Nanobody designs against Carrier domain-containing protein

The target was Carrier domain-containing protein.

Target sequence: MTRDEIQKAIIAIFADQFEIDNPGLEDDLREVHEFDSIDAIELLREIEILLGAQLSRDEKKAAMEIRTINQIVDYVVGLDARRRSED

Starting nanobody: QVQLVESGGGLVQPGGSLRLSCAASGFTLSNYDMTWVRQAPGKGPEWIAVIWDDGSIVRTDSTKGRFTISRDNAKNTLYLQMTSLKPEDTALYYCAKSQRVRGGRYYRGPGTQVTVSS

This is the structural model for those sequences.
């Protein structure tokens, strides 16, 4: 997937799962949208569905510190690239 | 109707241990990702541990391995085993059930208070 495709997918997840429409890409999700750590756990599940792969324990843990859409997109770009290099 | 009811909190001395329980009704606990969260007075919620529906576990670093999440599927109950308790562990502890794909909402219980003091 391209970065733009990943970004669009993440924004769609935020609209559909969290009812957060059109979040700013650099918004601090916790402070601006009340996106908490339980929401982050739900997001990880959606990322596994998007990539068609389970995340490792270390990968899941790394995601818990992310605060912005851009950081989520960068994180998923890295996950997707890793899965593609293993093909 | 989904319900989560926490119990097992109380007043405990530093160095002590507690096992918290989260009794679930209205759903099968093992089909969902389950989380323990704590909230100290004047602070935001802090996640403690997650057990995913596939059984995998992730724990926060802040508790330094002192807290262990588990579940008993026969009793439909989630547990948090807490050891080597410290005053900074004083908080309201609650469990949360993932909603999976619908509205981003989660269900949580009212919580059980843990107070660590000499």
């Amino acid at each position: 997937m391209t970065r733009d495709e990943i970004q669009k997918a993440i924004i769609a997840i935020f609209a559909d799962q969290f009812e957060i429409d059109n979040p700013g890409l650099e918004d601090d999700l916790r402070e601006v949208h009340e996106f908490d750590s339980i929401d982050a756990i739900e997001l990880l599940r959606e990322i596994e569905i998007l990539l068609g792969a389970q995340l490792s324990r270390d990968e899941k843990k790394a995601a818990m510190e992310i605060r912005t859409i851009n950081q989520i997109v960068d994180y998923v770009v890295g996950l997707d690239a890793r899965r593609r290099s293993e093909d | 109707q989904v319900q989560l009811v926490e119990s097992g909190g109380g007043l405990v001395q530093p160095g002590g241990s507690l096992r918290l329980s989260c009794a679930a009704s209205g759903f099968t606990l093992s089909n969902y990702d389950m989380t323990w969260v704590r909230q100290a007075p004047g602070k935001g919620p802090e996640w403690i541990a997650v057990i995913w529906d596939d059984g995998s576990i992730v724990r926060t670093d802040s508790t330094k391995g002192r807290f262990t999440i588990s579940r008993d599927n026969a009793k439909n109950t989630l547990y948090l085993q807490m050891t080597s308790l410290k005053p900074e562990d004083t908080a309201l502890y609650y469990c949360a059930k993932s909603q999976r794909v619908r509205g981003g909402r989660y269900y949580r219980g009212p919580g059980t208070q843990v107070t660590v003091s000499s």

All structures and changes in binding described here came from computation, not from experiment.

The first design made the replacement V58I in the nanobody's CDR2 (numbering is sequential along each chain), and predicted affinity increased. The starting nanobody had no reliable placement on the target, whereas this one settled with I58 against target R57. The extra methylene may have helped it reach the aliphatic stem of the arginine, though there were no earlier contacts to compare. This design became the incumbent.

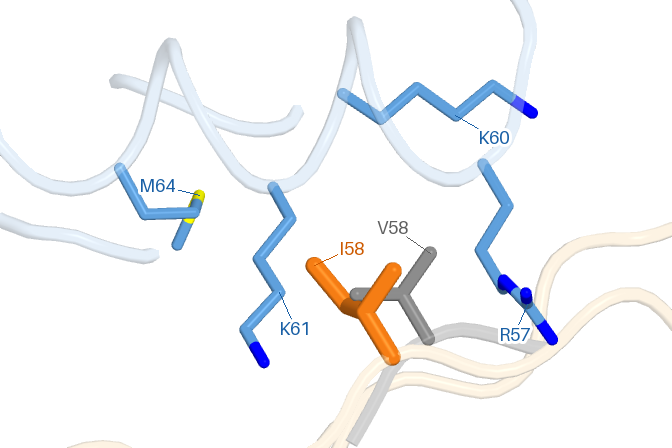
V58I beside target R57, K60, K61 and M64, with the old side chain gray, the new one orange and target residues blue. The close-ups each come from a single predicted structure, whose polar contacts are dashed; the text goes by what most predictions agree on, which may be fewer bonds.

S98H, in CDR3, left predicted affinity about the same. Serine had only grazed target E42, while histidine lay against both I41 and E42. Binder P45 and W47 gained contacts, but the hydrogen bond from the binder's Q99 backbone to target E42 disappeared, as did the packing of binder Y106 against target D36. Gains and losses seemed to cancel, and S98 stayed.

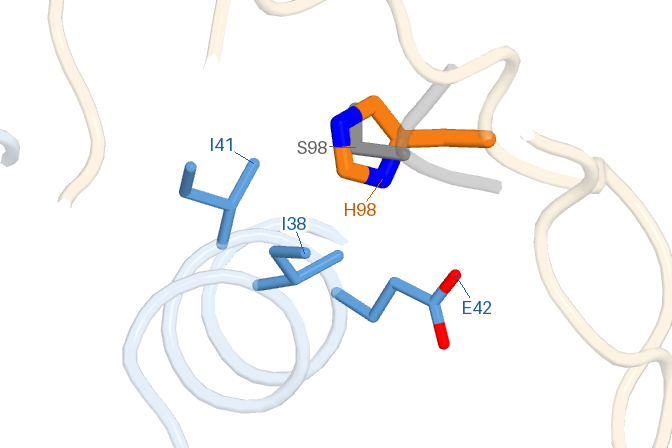
S98H with target I38, I41 and E42.

The next design combined S56R and I57Y in CDR2 with G103L in CDR3, and the modelled interaction got weaker. The original residues had sat at the margins, S56 near target K60, I57 near target R57, and G103 near target Q17 and E19. With three larger side chains, the nanobody could no longer be placed with confidence. An arginine beside a lysine might have been repelled, but no single replacement could be blamed, and none was kept.

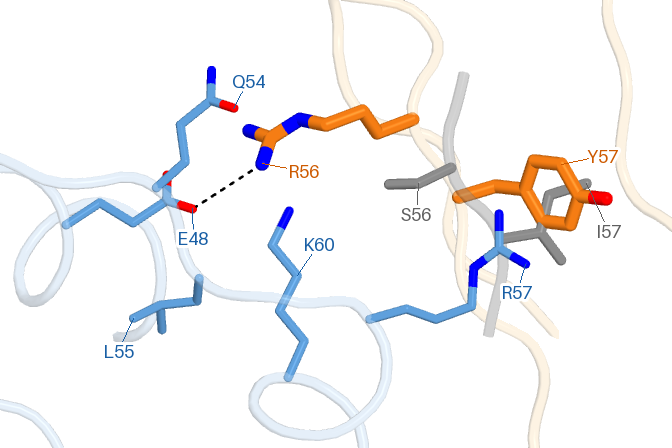
S56R and I57Y near target E48, Q54, L55, R57 and K60.

Together, T35I in CDR1 and S56E in CDR2 were expected to enhance affinity. Threonine had rested on target I41, and isoleucine extended that coverage to S37 and I38. Glutamate turned a glancing contact with target K60 into a salt bridge and also lay along target R57. Elsewhere, binder D33 met target I41 and binder W47 hydrogen-bonded to target E65, although binder V37 left target I38. Both replacements suited their surroundings, one largely nonpolar and the other basic, so either could have helped. Both passed into the incumbent.

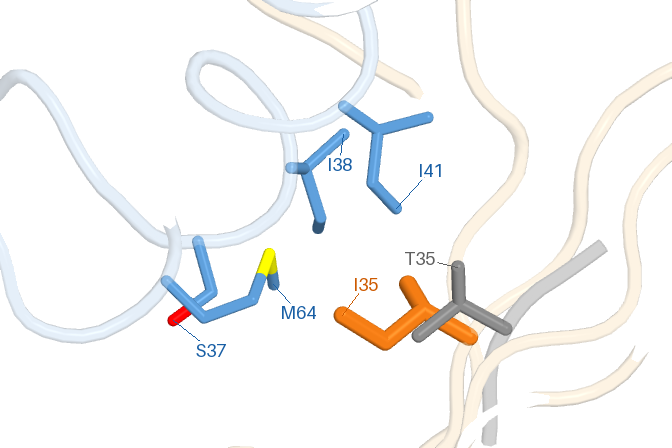
T35I among target S37, I38, I41 and M64.

With I35S, predicted affinity decreased. The small polar serine only brushed target I38 and I41, where isoleucine had packed against both and against S37. The hydrogen bond from binder W47 to target E65 was also lost, and new packing by binder V37 and W52 apparently did not compensate. This suggested that nonpolar bulk was useful at position 35, and I35 was retained.

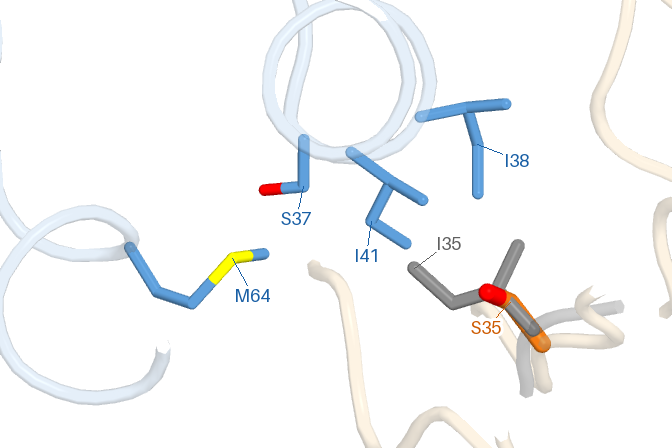
I35S among target S37, I38, I41 and M64.

The replacement S98F weakened the modelled interaction. The ring packed against target I38 and I41, where serine had lightly touched I38 and E42. Binder V37 regained target I38, but binder D33, I35 and W47 lost their respective contacts with target I41, S37 and E65. Making room for the ring probably disturbed the neighbouring fit, and the design was set aside.

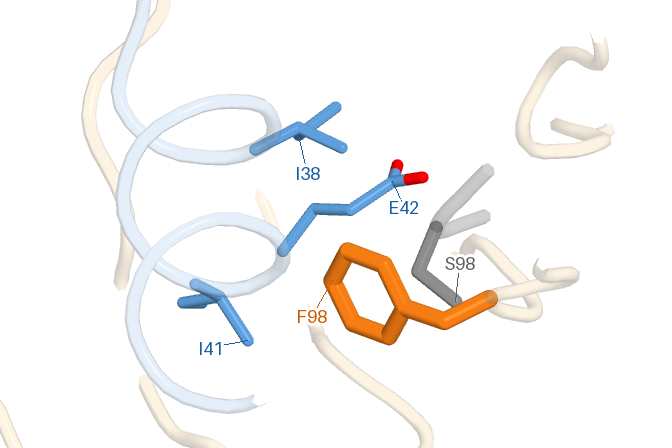
S98F with target I38, I41 and E42.

Pairing I35T with S98V was expected to reduce affinity. Threonine kept target I38 and I41 but gave up S37, while valine sat more fully than serine on target I41 and E42. The hydrogen bonds from binder W47 to target E65 and from the binder's Q99 backbone to target E42 both went, along with the packing of binder D33 on target I41. The two replacements' effects could not be separated, and the incumbent stood.

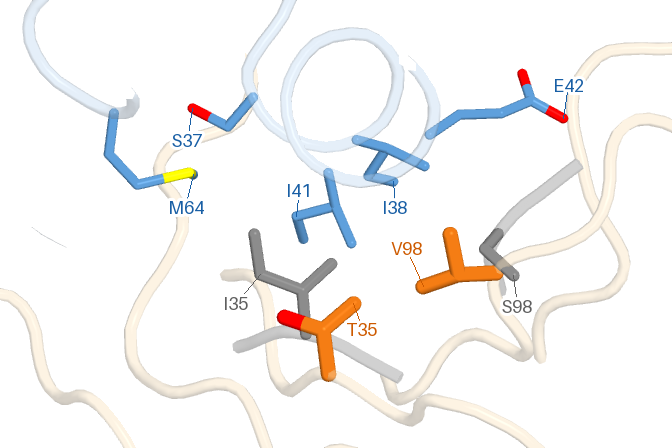
I35T and S98V with target S37, I38, I41, E42 and M64.

E56Y lowered predicted affinity. Tyrosine still lay against target R57 and even added a hydrogen bond to its backbone, but the salt bridge to target K60 was gone. Beside two basic side chains, a negative charge seemed to be worth more than a neutral ring with an extra hydrogen bond. E56 remained.

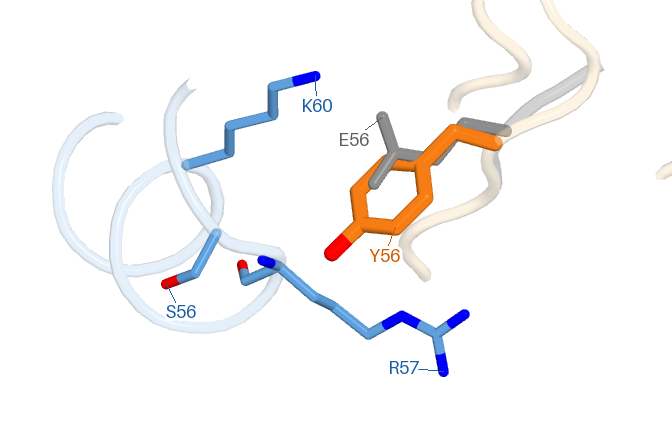
E56Y beside target S56, R57 and K60.

When E56W, S98H and R100W were made together, the modelled interaction became much weaker. No dependable pose emerged, so there were no new contacts to inspect. The design removed the partner of target K60 and the arginine near target Q17 and E42, putting a bulky indole in each place. S98H alone had been neutral in an earlier background, which cast suspicion on the tryptophans without proving the case. All three were dropped.

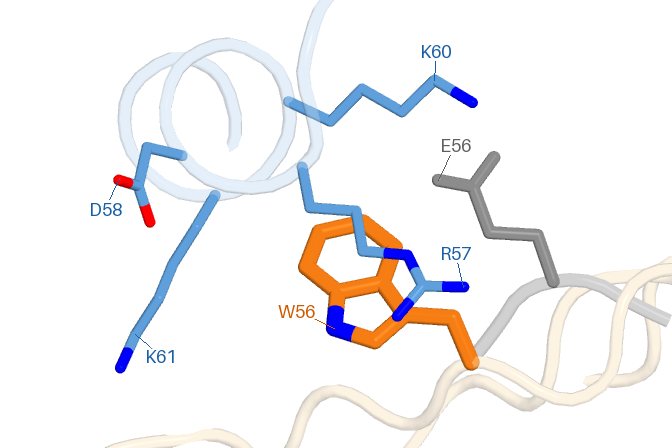
E56W near target R57, D58, K60 and K61.

V50W, in CDR2, brought a large decrease in predicted affinity. Valine had rested directly on target I41, and with tryptophan the nanobody found no convincing placement. Both side chains are hydrophobic, so size was the likelier problem: an indole may simply not have fitted where a valine already met the target. The incumbent kept V50.

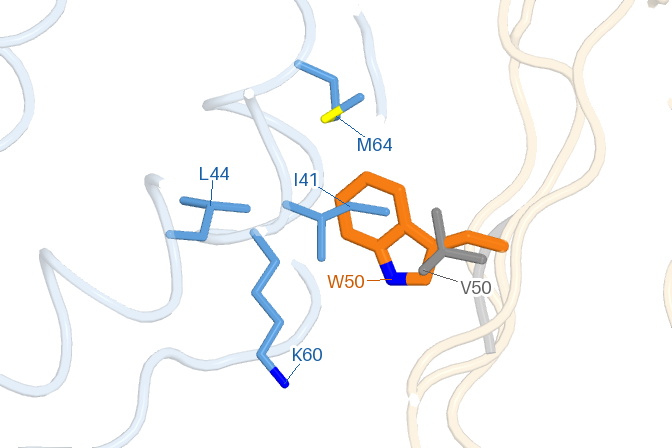
V50W with target I41, L44, K60 and M64.

In the same loop, W52F strengthened the modelled interaction. Tryptophan had contacted target I41 and K60, and phenylalanine kept only K60, so the local packing did not explain the gain. Hydrogen bonds appeared elsewhere, from the backbones of binder P45 and R59 to target R30 and K61 respectively, and from binder Y106 to target D39. Perhaps the smaller ring let the whole nanobody seat better. F52 was carried forward.

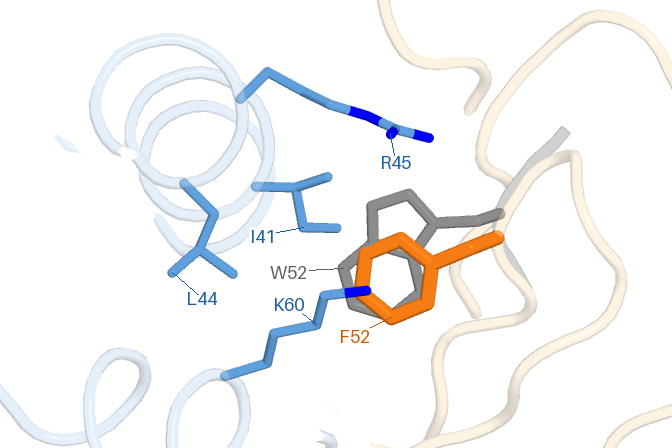
W52F with target I41, L44, R45 and K60.

Predicted affinity was essentially unchanged by R105K in CDR3. Neither side chain held a lasting contact with the target, and the positive charge was preserved. The hydrogen bond between the binder's P45 backbone and target R30 vanished at no evident cost, suggesting that it mattered little. R105 stayed in the incumbent.

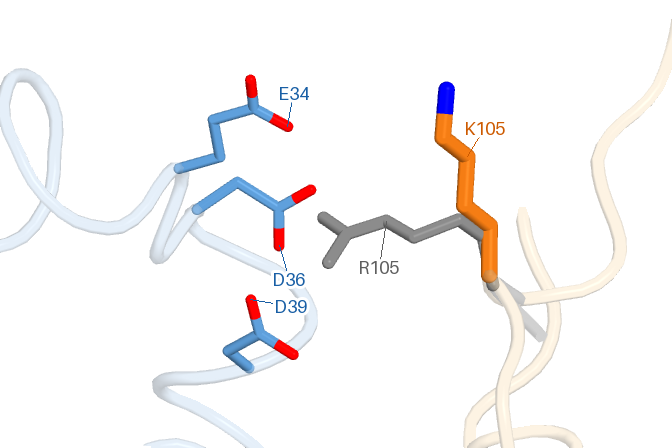
R105K with target E34, D36 and D39.

A design carrying D33E in CDR1 with K97G and R100N in CDR3 was expected to reduce affinity. Glutamate preserved the aspartate's packing on target I41 and salt bridge to target R45, and glycine lost only a faint contact with target I38. Binder R100 had lain against target F18 and paired with D39, whereas asparagine hydrogen-bonded to target R45. Other CDR3 residues gained bonds to target R45 and E46, but binder D53 lost its salt bridge to R45, and the binder's backbone lost bonds to target K61 and E42. The rearrangement looked like a poor trade and was not adopted.

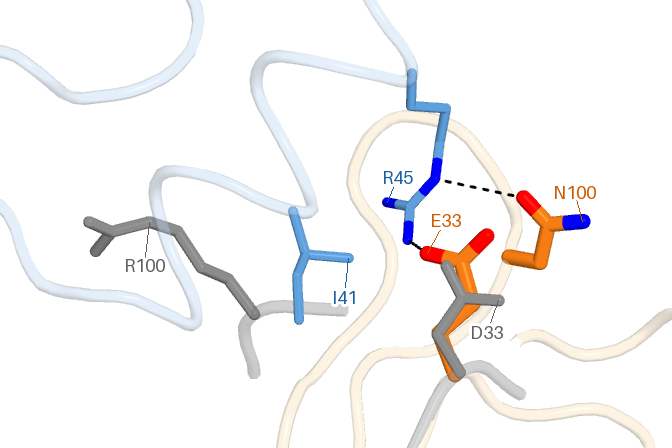
R100N and D33E near target I41 and R45, with the old binder laid onto the new pose.

With V101P in CDR3, predicted affinity increased. Neither valine nor proline made a persistent target contact, so the effect was presumably indirect. The adjacent binder R102 now packed and formed a salt bridge with target E19 and hydrogen-bonded to the backbone of target D16, while binder R100 lost its salt bridge to target D39. Proline restricts the backbone and may have favored a loop shape that presented R102 well. This became the incumbent.

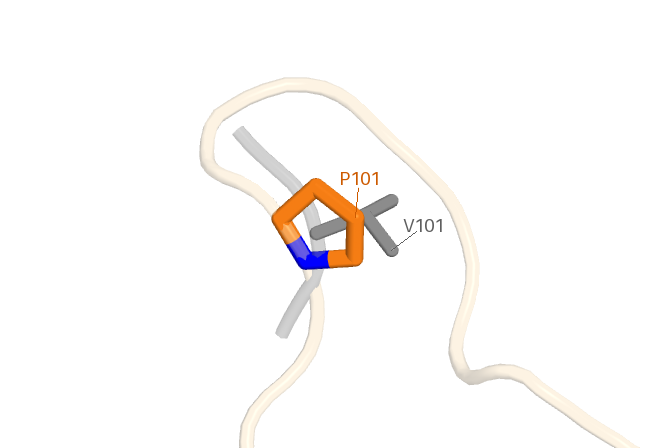
V101P, with no target residue close enough to be drawn.

S98M made the modelled interaction far weaker. Methionine spread over target I38, I41 and E42, a surface serine had hardly reached, and binder R100 and Y106 gained polar contacts. However, binder D33 and I35 both came off target I41, and binder W47 lost its hydrogen bond to target E65. Like phenylalanine, methionine appeared to gain its packing at its neighbours' expense, although the contacts did not account for the size of the drop. It was discarded.

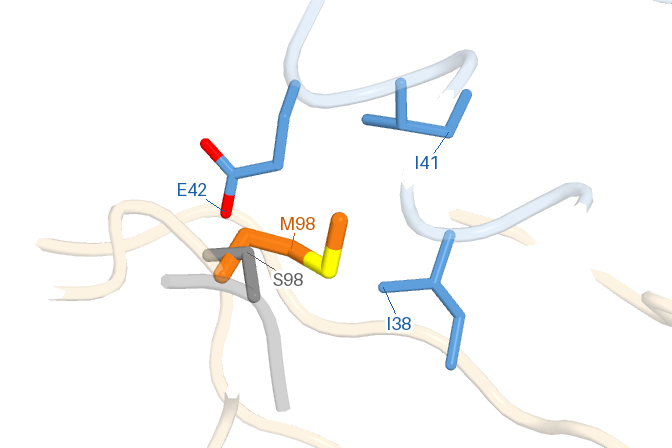
S98M with target I38, I41 and E42.

The CDR3 combination of S98V, Q99R and Y106S was expected to enhance affinity. Valine packed against target I41 and E42 in place of serine's light contacts. Glutamine had offered a backbone hydrogen bond to target E42, whereas arginine lay against E42, formed a salt bridge with it and hydrogen-bonded to the side chain and backbone of target Q17. At position 106, serine exchanged tyrosine's broad contact with target I38, D39 and E42 for a hydrogen bond to E42. Binder P101 now reached target R45 and I49, while binder I35, I58 and R102 lost contacts with target I38, M64 and D16 respectively. S98V had earlier been part of a losing pair, so its value may have depended on its company. All three were kept, with none individually credited.

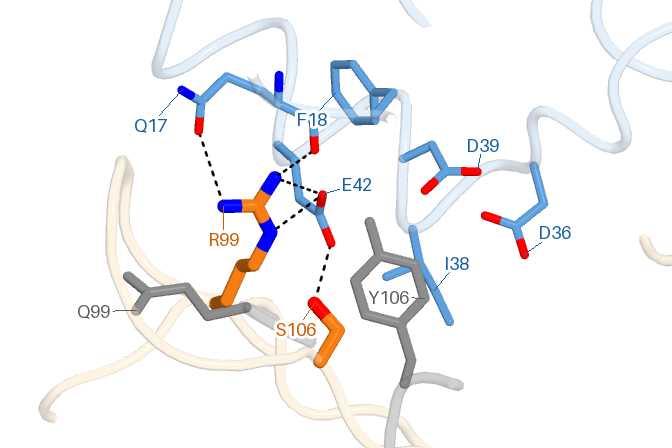
Y106S and Q99R with target Q17, F18, D36, I38, D39 and E42.

That design was the best overall, carrying T35I, W52F, S56E, V58I, S98V, Q99R, V101P and Y106S. Its interface was modelled with confidence, and its predicted affinity was far above that of the starting nanobody.

Final nanobody: QVQLVESGGGLVQPGGSLRLSCAASGFTLSNYDMIWVRQAPGKGPEWIAVIFDDGEIIRTDSTKGRFTISRDNAKNTLYLQMTSLKPEDTALYYCAKVRRPRGGRSYRGPGTQVTVSS

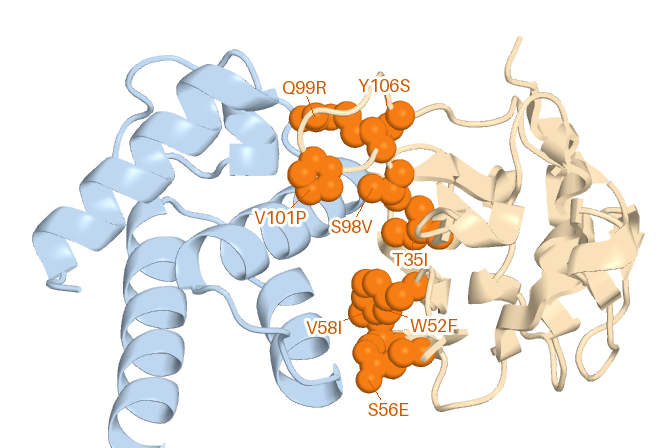
The final complex, with the target pale blue, the binder pale orange and side chains that differ from the start as orange spheres.

Taken together, the predictions favored nonpolar side chains of moderate size over target S37, I38 and I41, supplied by binder I35, V50, F52, A96 and V98. Beside them, the binder's framework W47 lay on target S37 and M64 and hydrogen-bonded to E65, and binder I58 rested on target R57 and K61. Around this centre they favored complementary charges: binder D33 and D53 against target R45, binder E56 against target K60, and binder D61 against target K61. In CDR3, the preferred combination placed a basic R99 and a small polar S106 at target E42, with a proline at 101 that may have shaped the loop.

The predictions disfavored tryptophan at binder position 50, preferred phenylalanine to it at 52, and penalized both serine at 35 and loss of the acid at 56. Position 98 tolerated histidine in one background and valine in the final combination, but phenylalanine and methionine lowered predicted affinity even though they touched more of the target. On this surface, extra packing appeared to be worth having only when the surrounding interface could accommodate it.